Designing a nanobody against an S1-like domain protein

The starting design is a nanobody modelled against an S1-like domain-containing protein from Verrucomicrobiales, with all three CDR loops touching the target. Nothing here is measured: structures and outcomes alike are computed predictions.

Target sequence: MPKKSSISESDQIIGKAIIIEQLTESIVRASLPNGKIIHAHLPLKIKDKTTLTIGECILVRMNPYDFSRGRIIIDE

Starting nanobody: QVQLQESGGGLVQAGSSLRLACAATGSLSSILRLGWYRQAPGKQRGMVAIIQGQSLKYYADSVKGRFTISRDNAKNTVYLQMNSLKPEDTATYYCHARDYDLFGFLLDSKDYWGQGTQVTVSS

Folding the sequences together gives this model.
């Protein structure tokens, strides 16, 4: 099984998703345009004071081989 | 196609406030990411503030607490409220929009920049 952690950031994709549920301070469930539900996390560097609101559109960086998870981006 | 035009810059004393505005000729309501960047002579252009969606905001550490980014989709304008200005805030300020085109799961991004507005803060 190929190691997905070896994929560089330049090989990842950026998608739009809509927040449907907040699970923790830093993890949400979000819906991709095709209806797929993903877990998106807010990185430590932007976690302080950032508020995630149900219904907002977010940008997520995802491994093209694993669309179940993504990293929320704002400073890129 | 989006064209951006900044306004509101000028020469002010330290401690003053300014409000920059960026008017667009295309619809901003569909553009997810808007921001302000600045560049002083001899330096690289740096991020000042980003707004993503309607409420997700991010600021450079040097301006946090003093500057506020906002968007008004009805007026097709993005603003930067700059309070407690310091001489180190002196720069050309640029409005930035990043459009994302969804193609399956892949996004293709296009960047739009304004011409810039000068802010000079004297001590």
């Amino acid at each position: 099984m190929p190691k997905k952690s070896s994929i560089s950031e330049s090989d990842q994709i950026i998608g739009k998703a809509i927040i449907i549920e907040q699970l923790t301070e830093s993890i949400v469930r979000a819906s991709l345009p095709n209806g797929k539900i993903i877990h998106a996390h807010l990185p430590l560097k932007i976690k302080d004071k950032t508020t995630l609101t149900i219904g907002e559109c977010i940008l997520v960086r995802m491994n093209p081989y694993d669309f179940s998870r993504g990293r929320i981006i704002i400073d890129e | 196609q989006v064209q951006l035009q900044e306004s509101g810059g000028g020469l002010v004393q330290a401690g003053s406030s300014l409000r920059l505005a960026c008017a667009a000729t295309g619809s901003l309501s569909s553009i997810l990411r808007l921001g302000w960047y600045r560049q002083a002579p001899g330096k690289q252009r740096g991020m000042v503030a980003i707004i993503q969606g309607q409420s997700l905001k991010y600021y450079a550490d040097s301006v946090k607490g003093r500057f506020t980014i906002s968007r008004d989709n009805a007026k097709n304008t993005v603003y930067l409220q700059m309070n407690s200005l310091k001489p180190e805030d002196t720069a050309t300020y640029y409005c930035h929009a990043r459009d994302y085109d969804l193609f399956g799961f892949l996004l293709d991004s296009k960047d739009y920049w304004g011409q810039g507005t000068q802010v000079t803060v004297s001590s």

Numbering runs sequentially along each chain, without an antibody scheme. In CDR1, Leu32 rests on the target's Cys57 and Leu59, and Arg33 hydrogen-bonds to the target backbone at Ile74 and Glu76. CDR2 spans the target's Glu56 and Ile74, while CDR3 lies along the target strand from Ile13 to Lys16. Each new design mutates the best so far, called the working design.

Q: What does S30D/G104Q/L106T do?

A: It brings a predicted gain and becomes the working design. Binder position 30 makes no steady contact either way, Gln104 just grazes the target's Gln12 and Ile13, and Thr106 gives up leucine's contact with Ile13. The pose shifts, bringing binder Tyr100 and Leu102 against the target's Ile14, and Tyr100 gains a hydrogen bond to the target's Glu76 backbone. This reseating may matter more than any new side chain.

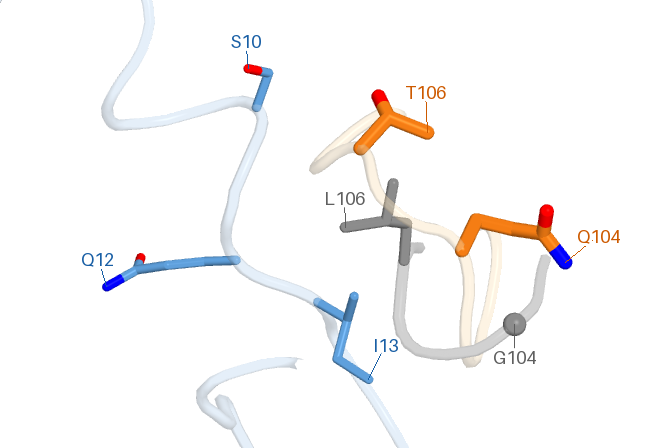
L106T and G104Q near target Ser10, Gln12 and Ile13, the old binder laid onto the new pose, with old side chains gray, new ones orange and target residues blue. Dashes in these pictures mark polar contacts in a single prediction; the discussion ignores those that don't recur across predictions.

Q: How does Q52V/L56I fare?

A: The pair is predicted to be advantageous and is kept. Binder Val52 gives up glutamine's hydrogen bond to the target's Ile73 backbone, but touches Ile74 as well as Leu59. Binder Ile56 lies against the target's Leu52 and Glu56, where leucine met Thr50 and Ile74. Compact, branched side chains plausibly suit this largely hydrophobic surface.

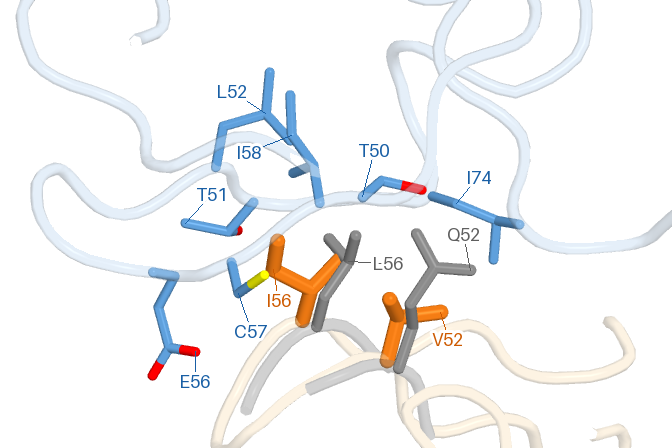
L56I and Q52V with target Leu52, Glu56 and Ile74.

Q: What about V52Q/Q54K/Q104G?

A: This is predicted to be severely damaging, and the working design stands. Binder Val52 had covered the target's Leu59 and Ile74, and the Gln54 backbone had bonded to the target's Glu56. No reliable pose emerges, so the contacts cannot identify the cause.

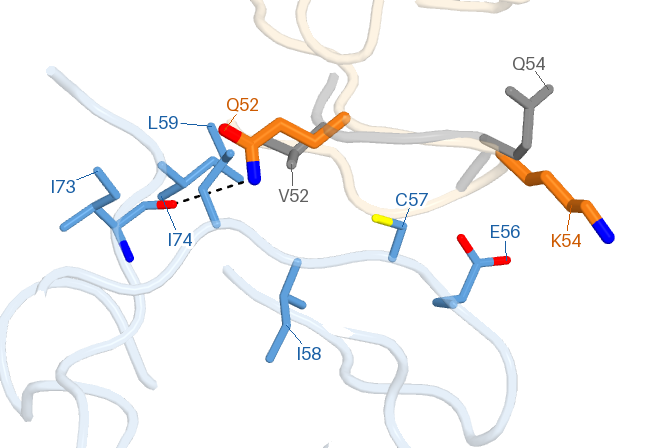
V52Q and Q54K with target Glu56, Leu59 and Ile74.

Q: What follows from R33M/Y100I/F103L/Q104I?

A: A large predicted loss, so the design is dropped. It cannot be placed with confidence. Methionine and isoleucine lack the polar groups that binder Arg33 and Tyr100 offer the target backbone around Glu76. Binder Phe103 also loses its ring, which had lain against the target's Gly15, Leu32 and Pro33, among others. Any of these could contribute.

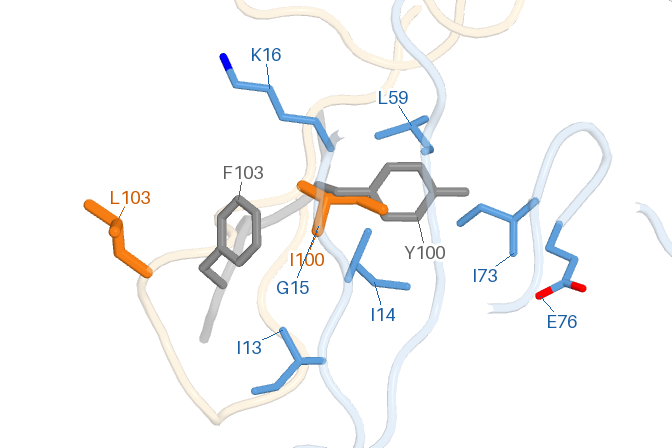
Y100I and F103L, laid onto the earlier pose, with target Ile14, Gly15, Leu59 and Glu76.

Q: What does Y58L do alone?

A: It is expected to enhance affinity and joins the working design. Binder Leu58 touches the same target residues as tyrosine did, Ile46, Lys49, Ile74 and Asp75, and binder Ile56 now reaches Ile74 too. The smaller aliphatic side chain may fit this patch more comfortably, letting CDR2 settle.

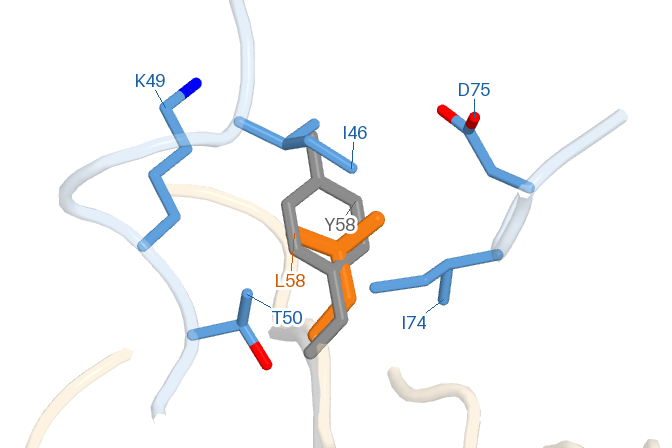
Y58L with target Ile46, Lys49, Ile74 and Asp75.

Q: How does G53S/L102I/F105L/L107K compare?

A: It is predicted to be beneficial and is carried forward. Where glycine made no lasting contact, binder Ser53 hydrogen-bonds to the target's Glu56 and Cys57 backbone. Binder Lys107 leaves the target's Ile13 and Ile14 to bond with the Ser10 backbone, beside acidic Asp11. Binder Ile102 keeps leucine's partners, while Leu105 retains only the target's Pro64. The new hydrogen bonds are a plausible explanation, though no mutation is tested separately.

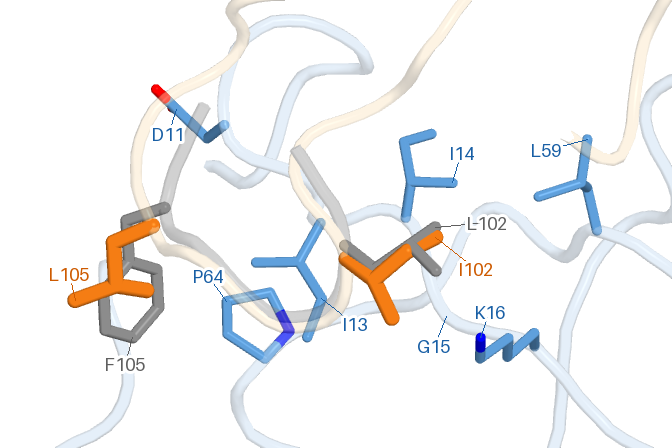
L102I and F105L with target Ile14, Gly15, Lys16 and Pro64.

Q: What is the effect of S55G?

A: It is expected to reduce affinity sharply and is discarded. Binder Ser55 had hydrogen-bonded to the target's Glu56 through both backbone and side chain, whereas glycine only brushes it. Binder Ser53 loses its hydrogen bonds too, suggesting that Ser55 holds the whole turn in position.

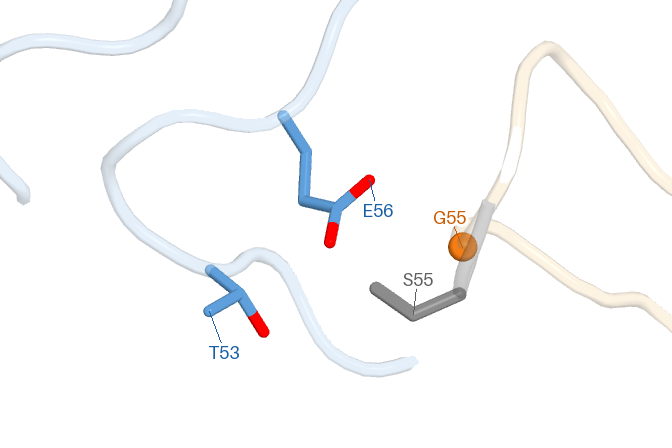
S55G with target Thr53 and Glu56.

Q: How does D101Y/F103D turn out?

A: It gives a predicted loss and is set aside. Binder Tyr101 finds no steady partner. Binder Asp103 forms a salt bridge with the target's Lys16, but forfeits phenylalanine's backbone hydrogen bond to Ile14 and its contacts with the target's Gly15, Leu32 and Pro33. An exposed charge pair probably cannot repay that hydrophobic contact.

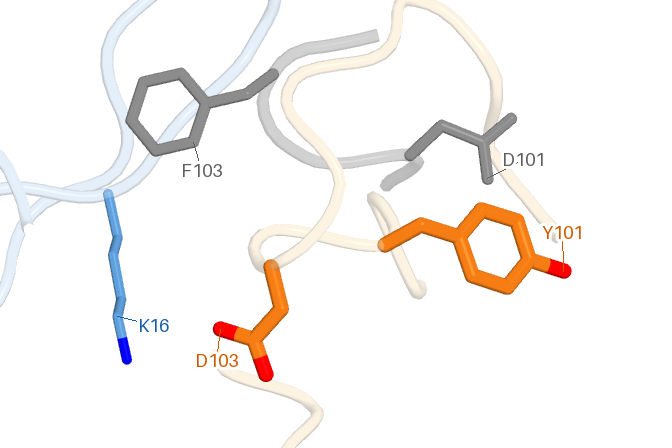
F103D and D101Y with target Lys16, the old binder laid onto the new pose.

Q: And S53P/I102F?

A: The pair is predicted to be deleterious and is not kept. Binder Pro53 still touches the target's Glu56 and Cys57 but, with no hydroxyl or backbone NH, loses serine's hydrogen bonds. Binder Phe102 keeps isoleucine's contacts and adds the target's Leu59, which apparently does not compensate.

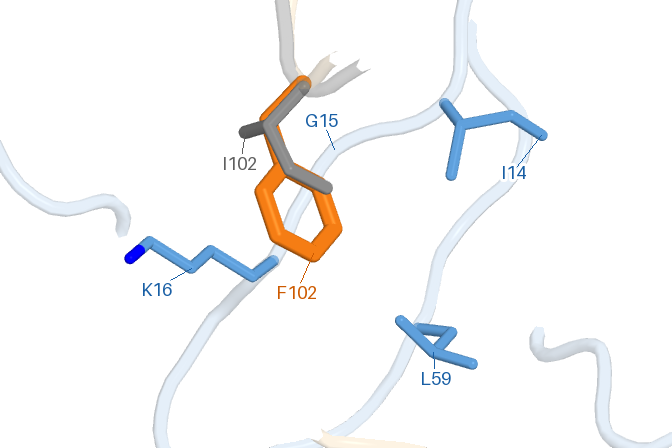
I102F with target Ile14, Gly15, Lys16 and Leu59.

Q: What comes of L58Y/Y100F/K107R?

A: The predicted loss is large, leaving the working design unchanged. Binder Tyr58 returns to the same partners, undoing an earlier predicted gain. Binder Phe100, lacking a hydroxyl, loses the bond to the target's Glu76 backbone, and Arg107 loses lysine's bond to the target's Ser10. Even conservative substitutions can remove polar anchors.

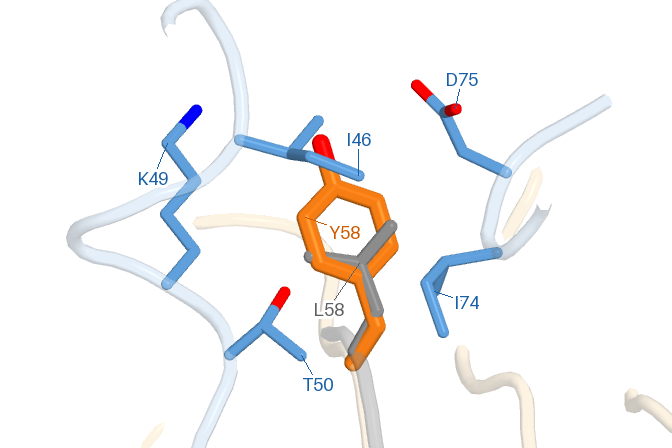
L58Y with target Ile46, Lys49, Ile74 and Asp75.

Q: Where does Q54K/F103D/K107L lead?

A: It is predicted to be highly damaging and is abandoned. Binder Gln54, Phe103 and Lys107 had bonded to the target's Glu56, Ile14 and Ser10, respectively. With the new pose uncertain, their roles cannot be separated, though losing the aromatic ring is one suspect.

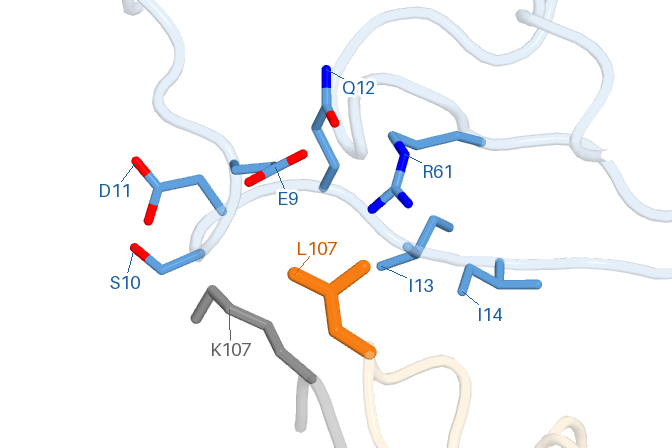
K107L with target Ser10, Asp11 and Ile14.

Q: What happens with L32V/L58F/L105F?

A: Predicted affinity falls steeply, and the design is rejected. Again there is no trustworthy pose. Valine may be too short to reach the target's Lys16, Cys57 and Leu59 as binder Leu32 did, and Phe58 puts a ring back where leucine outdid tyrosine. Binder Leu105 had touched only the target's Pro64.

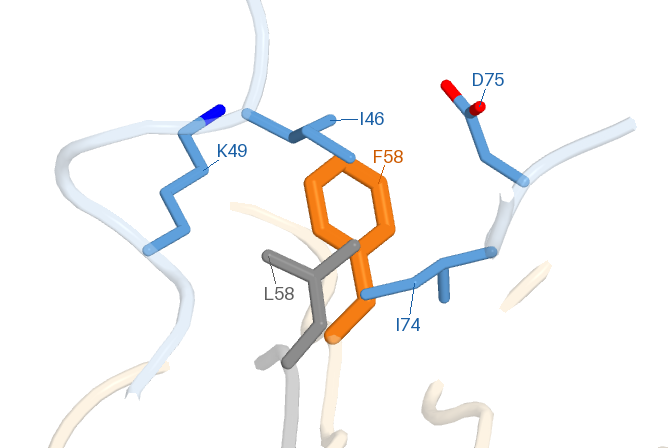
L58F with target Ile46, Lys49, Ile74 and Asp75.

Q: How about L32D/S53T/K57Q/F103I?

A: It is predicted to be strongly deleterious and goes no further. Binder Asp32 pairs with the target's Lys16 but leaves Cys57, and Thr53 keeps serine's bond to the target's Cys57 while losing Glu56. Binder Gln57 preserves the backbone bond to the target's Thr50, but Ile103 retains none of phenylalanine's contacts. Both CDR2 and CDR3 appear loosened.

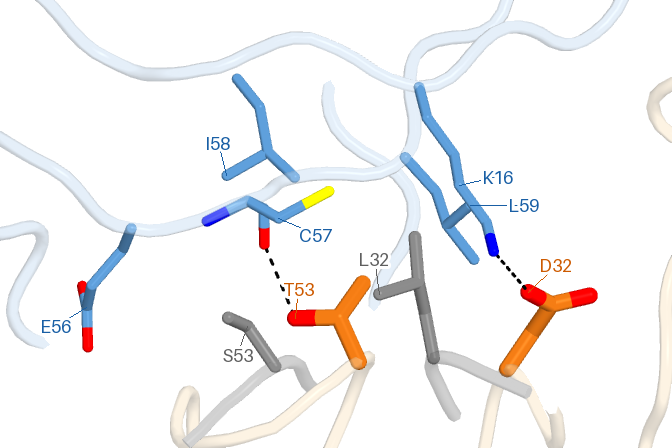
S53T and L32D with target Lys16, Glu56, Cys57 and Leu59.

Q: What does K57R/D101N/K107L do?

A: It is predicted to be neutral, so the working design stays. Binder Arg57 keeps the backbone bond to the target's Thr50, and Asn101, like aspartate, merely skims the target's Ile14. Binder Leu107 exchanges the target's Ser10 and Asp11 for Gln12, Ile14 and Arg61. Lysine's hydrogen bond therefore seems replaceable.

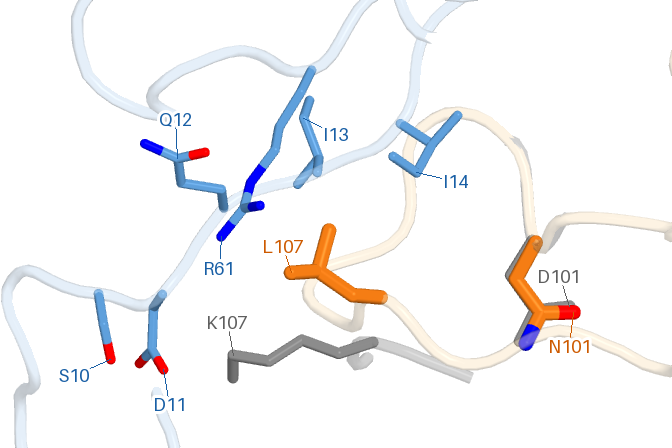
K107L and D101N with target Ser10, Asp11, Gln12, Ile14 and Arg61.

Q: What is the outcome of Q54N/F103D/L105V/K107L?

A: It is expected to reduce affinity and is passed over. Binder Asn54 and Asp103 keep their backbone bonds to the target's Glu56 and Ile14, but the ring's contacts vanish, a likely cost. Binder Val105 moves from the target's Pro64 to Asp11 and Ile13, and Leu107 touches the target's Glu9 and Ser10 without a hydrogen bond.

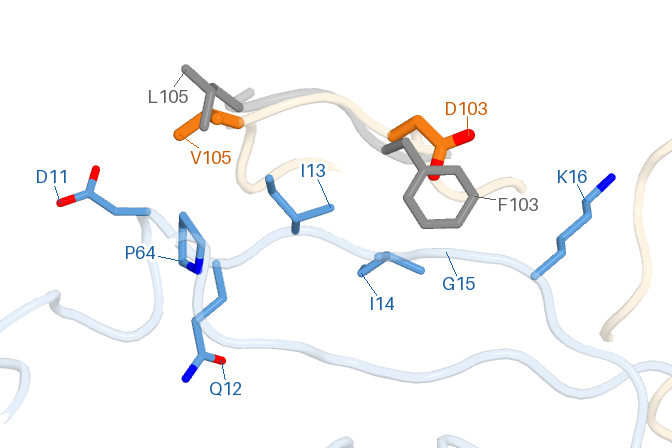
F103D and L105V with target Asp11, Ile13, Ile14 and Pro64.

Q: How does L32N/I50W/S53G/F103Y perform?

A: It yields a large predicted loss and is dropped. No dependable pose is found, so explanations are tentative. Binder Asn32 brings a polar group to a hydrophobic contact, Trp50 may crowd the target's Ile74, Gly53 lacks serine's hydroxyl, and Tyr103 adds one near the target's nonpolar Leu32 and Pro33.

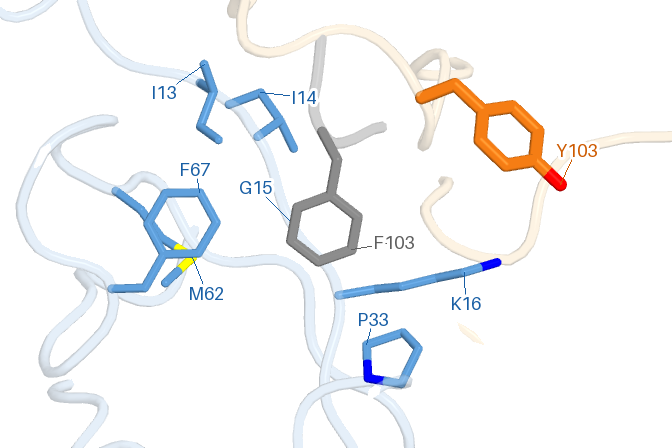
F103Y, laid onto the earlier pose, with target Ile14, Gly15 and Pro33.

Q: What does L58A do alone?

A: It is predicted to be very damaging, so leucine stays. Binder Ala58 reaches only the target's Lys49, leaving Ile46, Ile74 and Asp75. Binder Lys57 also loses its bond to the target's Thr50, and framework Asp61 its salt bridge to the target's Lys49. Taken with tyrosine's result, this suggests the patch needs a medium-sized side chain.

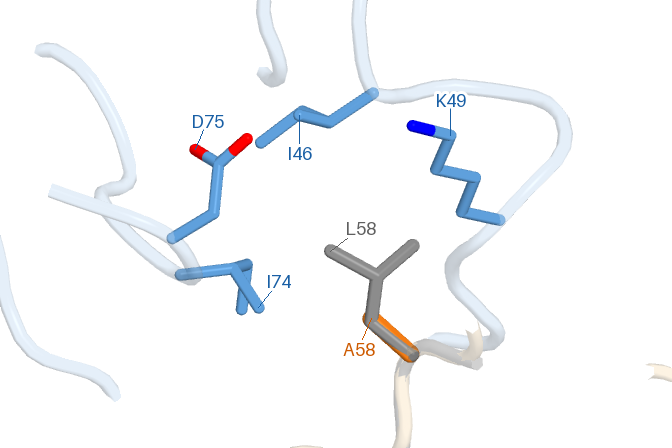
L58A with target Ile46, Lys49, Ile74 and Asp75.

Q: What results from S53N/F103L?

A: Affinity is expected to drop substantially, and neither mutation is retained. Binder Asn53 still bonds to the target's Glu56, but no longer to the Cys57 backbone. Binder Leu103 keeps its backbone bond to the target's Ile14 but loses Gly15, Leu32 and Pro33, so hydrophobicity alone seems not to replace the ring.

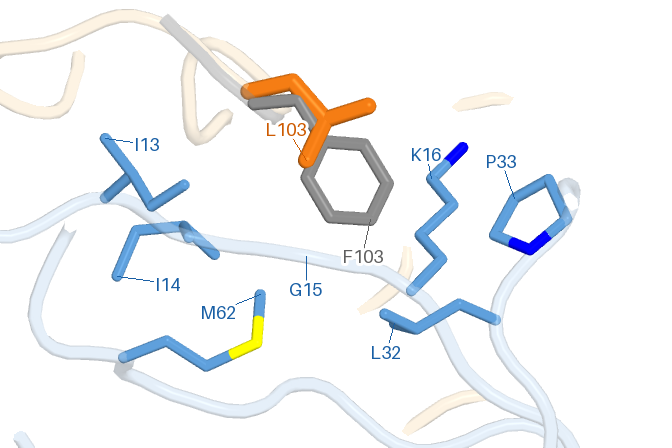
F103L with target Ile14, Gly15, Leu32 and Pro33.

Q: What does I50M/V52L bring?

A: A large predicted loss, and the working design stands. Binder Met50 keeps isoleucine's contacts with the target's Ile74 and Asp75, but Leu52 shifts from Ile74 to the target's Ile58 and Leu59. Binder Ser53 loses its bond to the target's Cys57, hinting that longer side chains displace the turn.

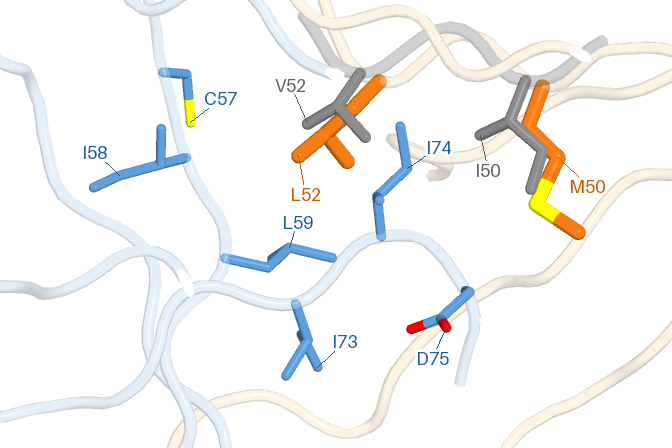
V52L and I50M with target Ile58, Leu59, Ile74 and Asp75.

The best design overall carries S30D/Q52V/G53S/L56I/Y58L/L102I/G104Q/F105L/L106T/L107K. It shows a large predicted gain over the start, with a confidently modelled interface.

Final nanobody: QVQLQESGGGLVQAGSSLRLACAATGSLSDILRLGWYRQAPGKQRGMVAIIVSQSIKLYADSVKGRFTISRDNAKNTVYLQMNSLKPEDTATYYCHARDYDIFQLTKDSKDYWGQGTQVTVSS

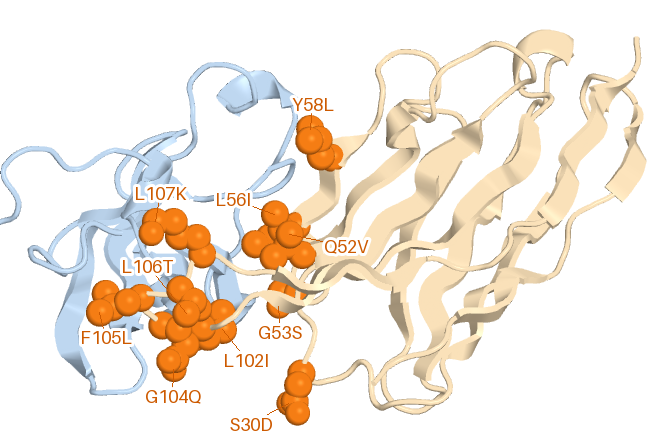
The final complex, target pale blue and binder pale orange, with side chains that differ from the start as orange spheres.

Q: What does this target want from a binder?

A: The predictions favor compact aliphatic side chains around the target's Ile74: binder Ile50, Val52, Ile56 and Leu58. Beside the target's Glu56 and Cys57, they favor small hydrogen-bonding residues, binder Ser53 and Ser55. The evidence is clearest at binder positions 55 and 58, which are mutated alone.

Less directly, they favor binder Phe103 against the target's Gly15, Leu32 and Pro33, binder Leu32 against the target's Leu59, and binder Arg33 and Tyr100 bonding to the target backbone at Glu76. Binder positions 57, 101 and 107 allow some variation.

The predictions disfavor alanine or an aromatic ring at binder position 58, glycine at 55, longer side chains at 50 and 52 together, and trading hydrophobic contacts at 32 or 103 for a salt bridge to the target's Lys16.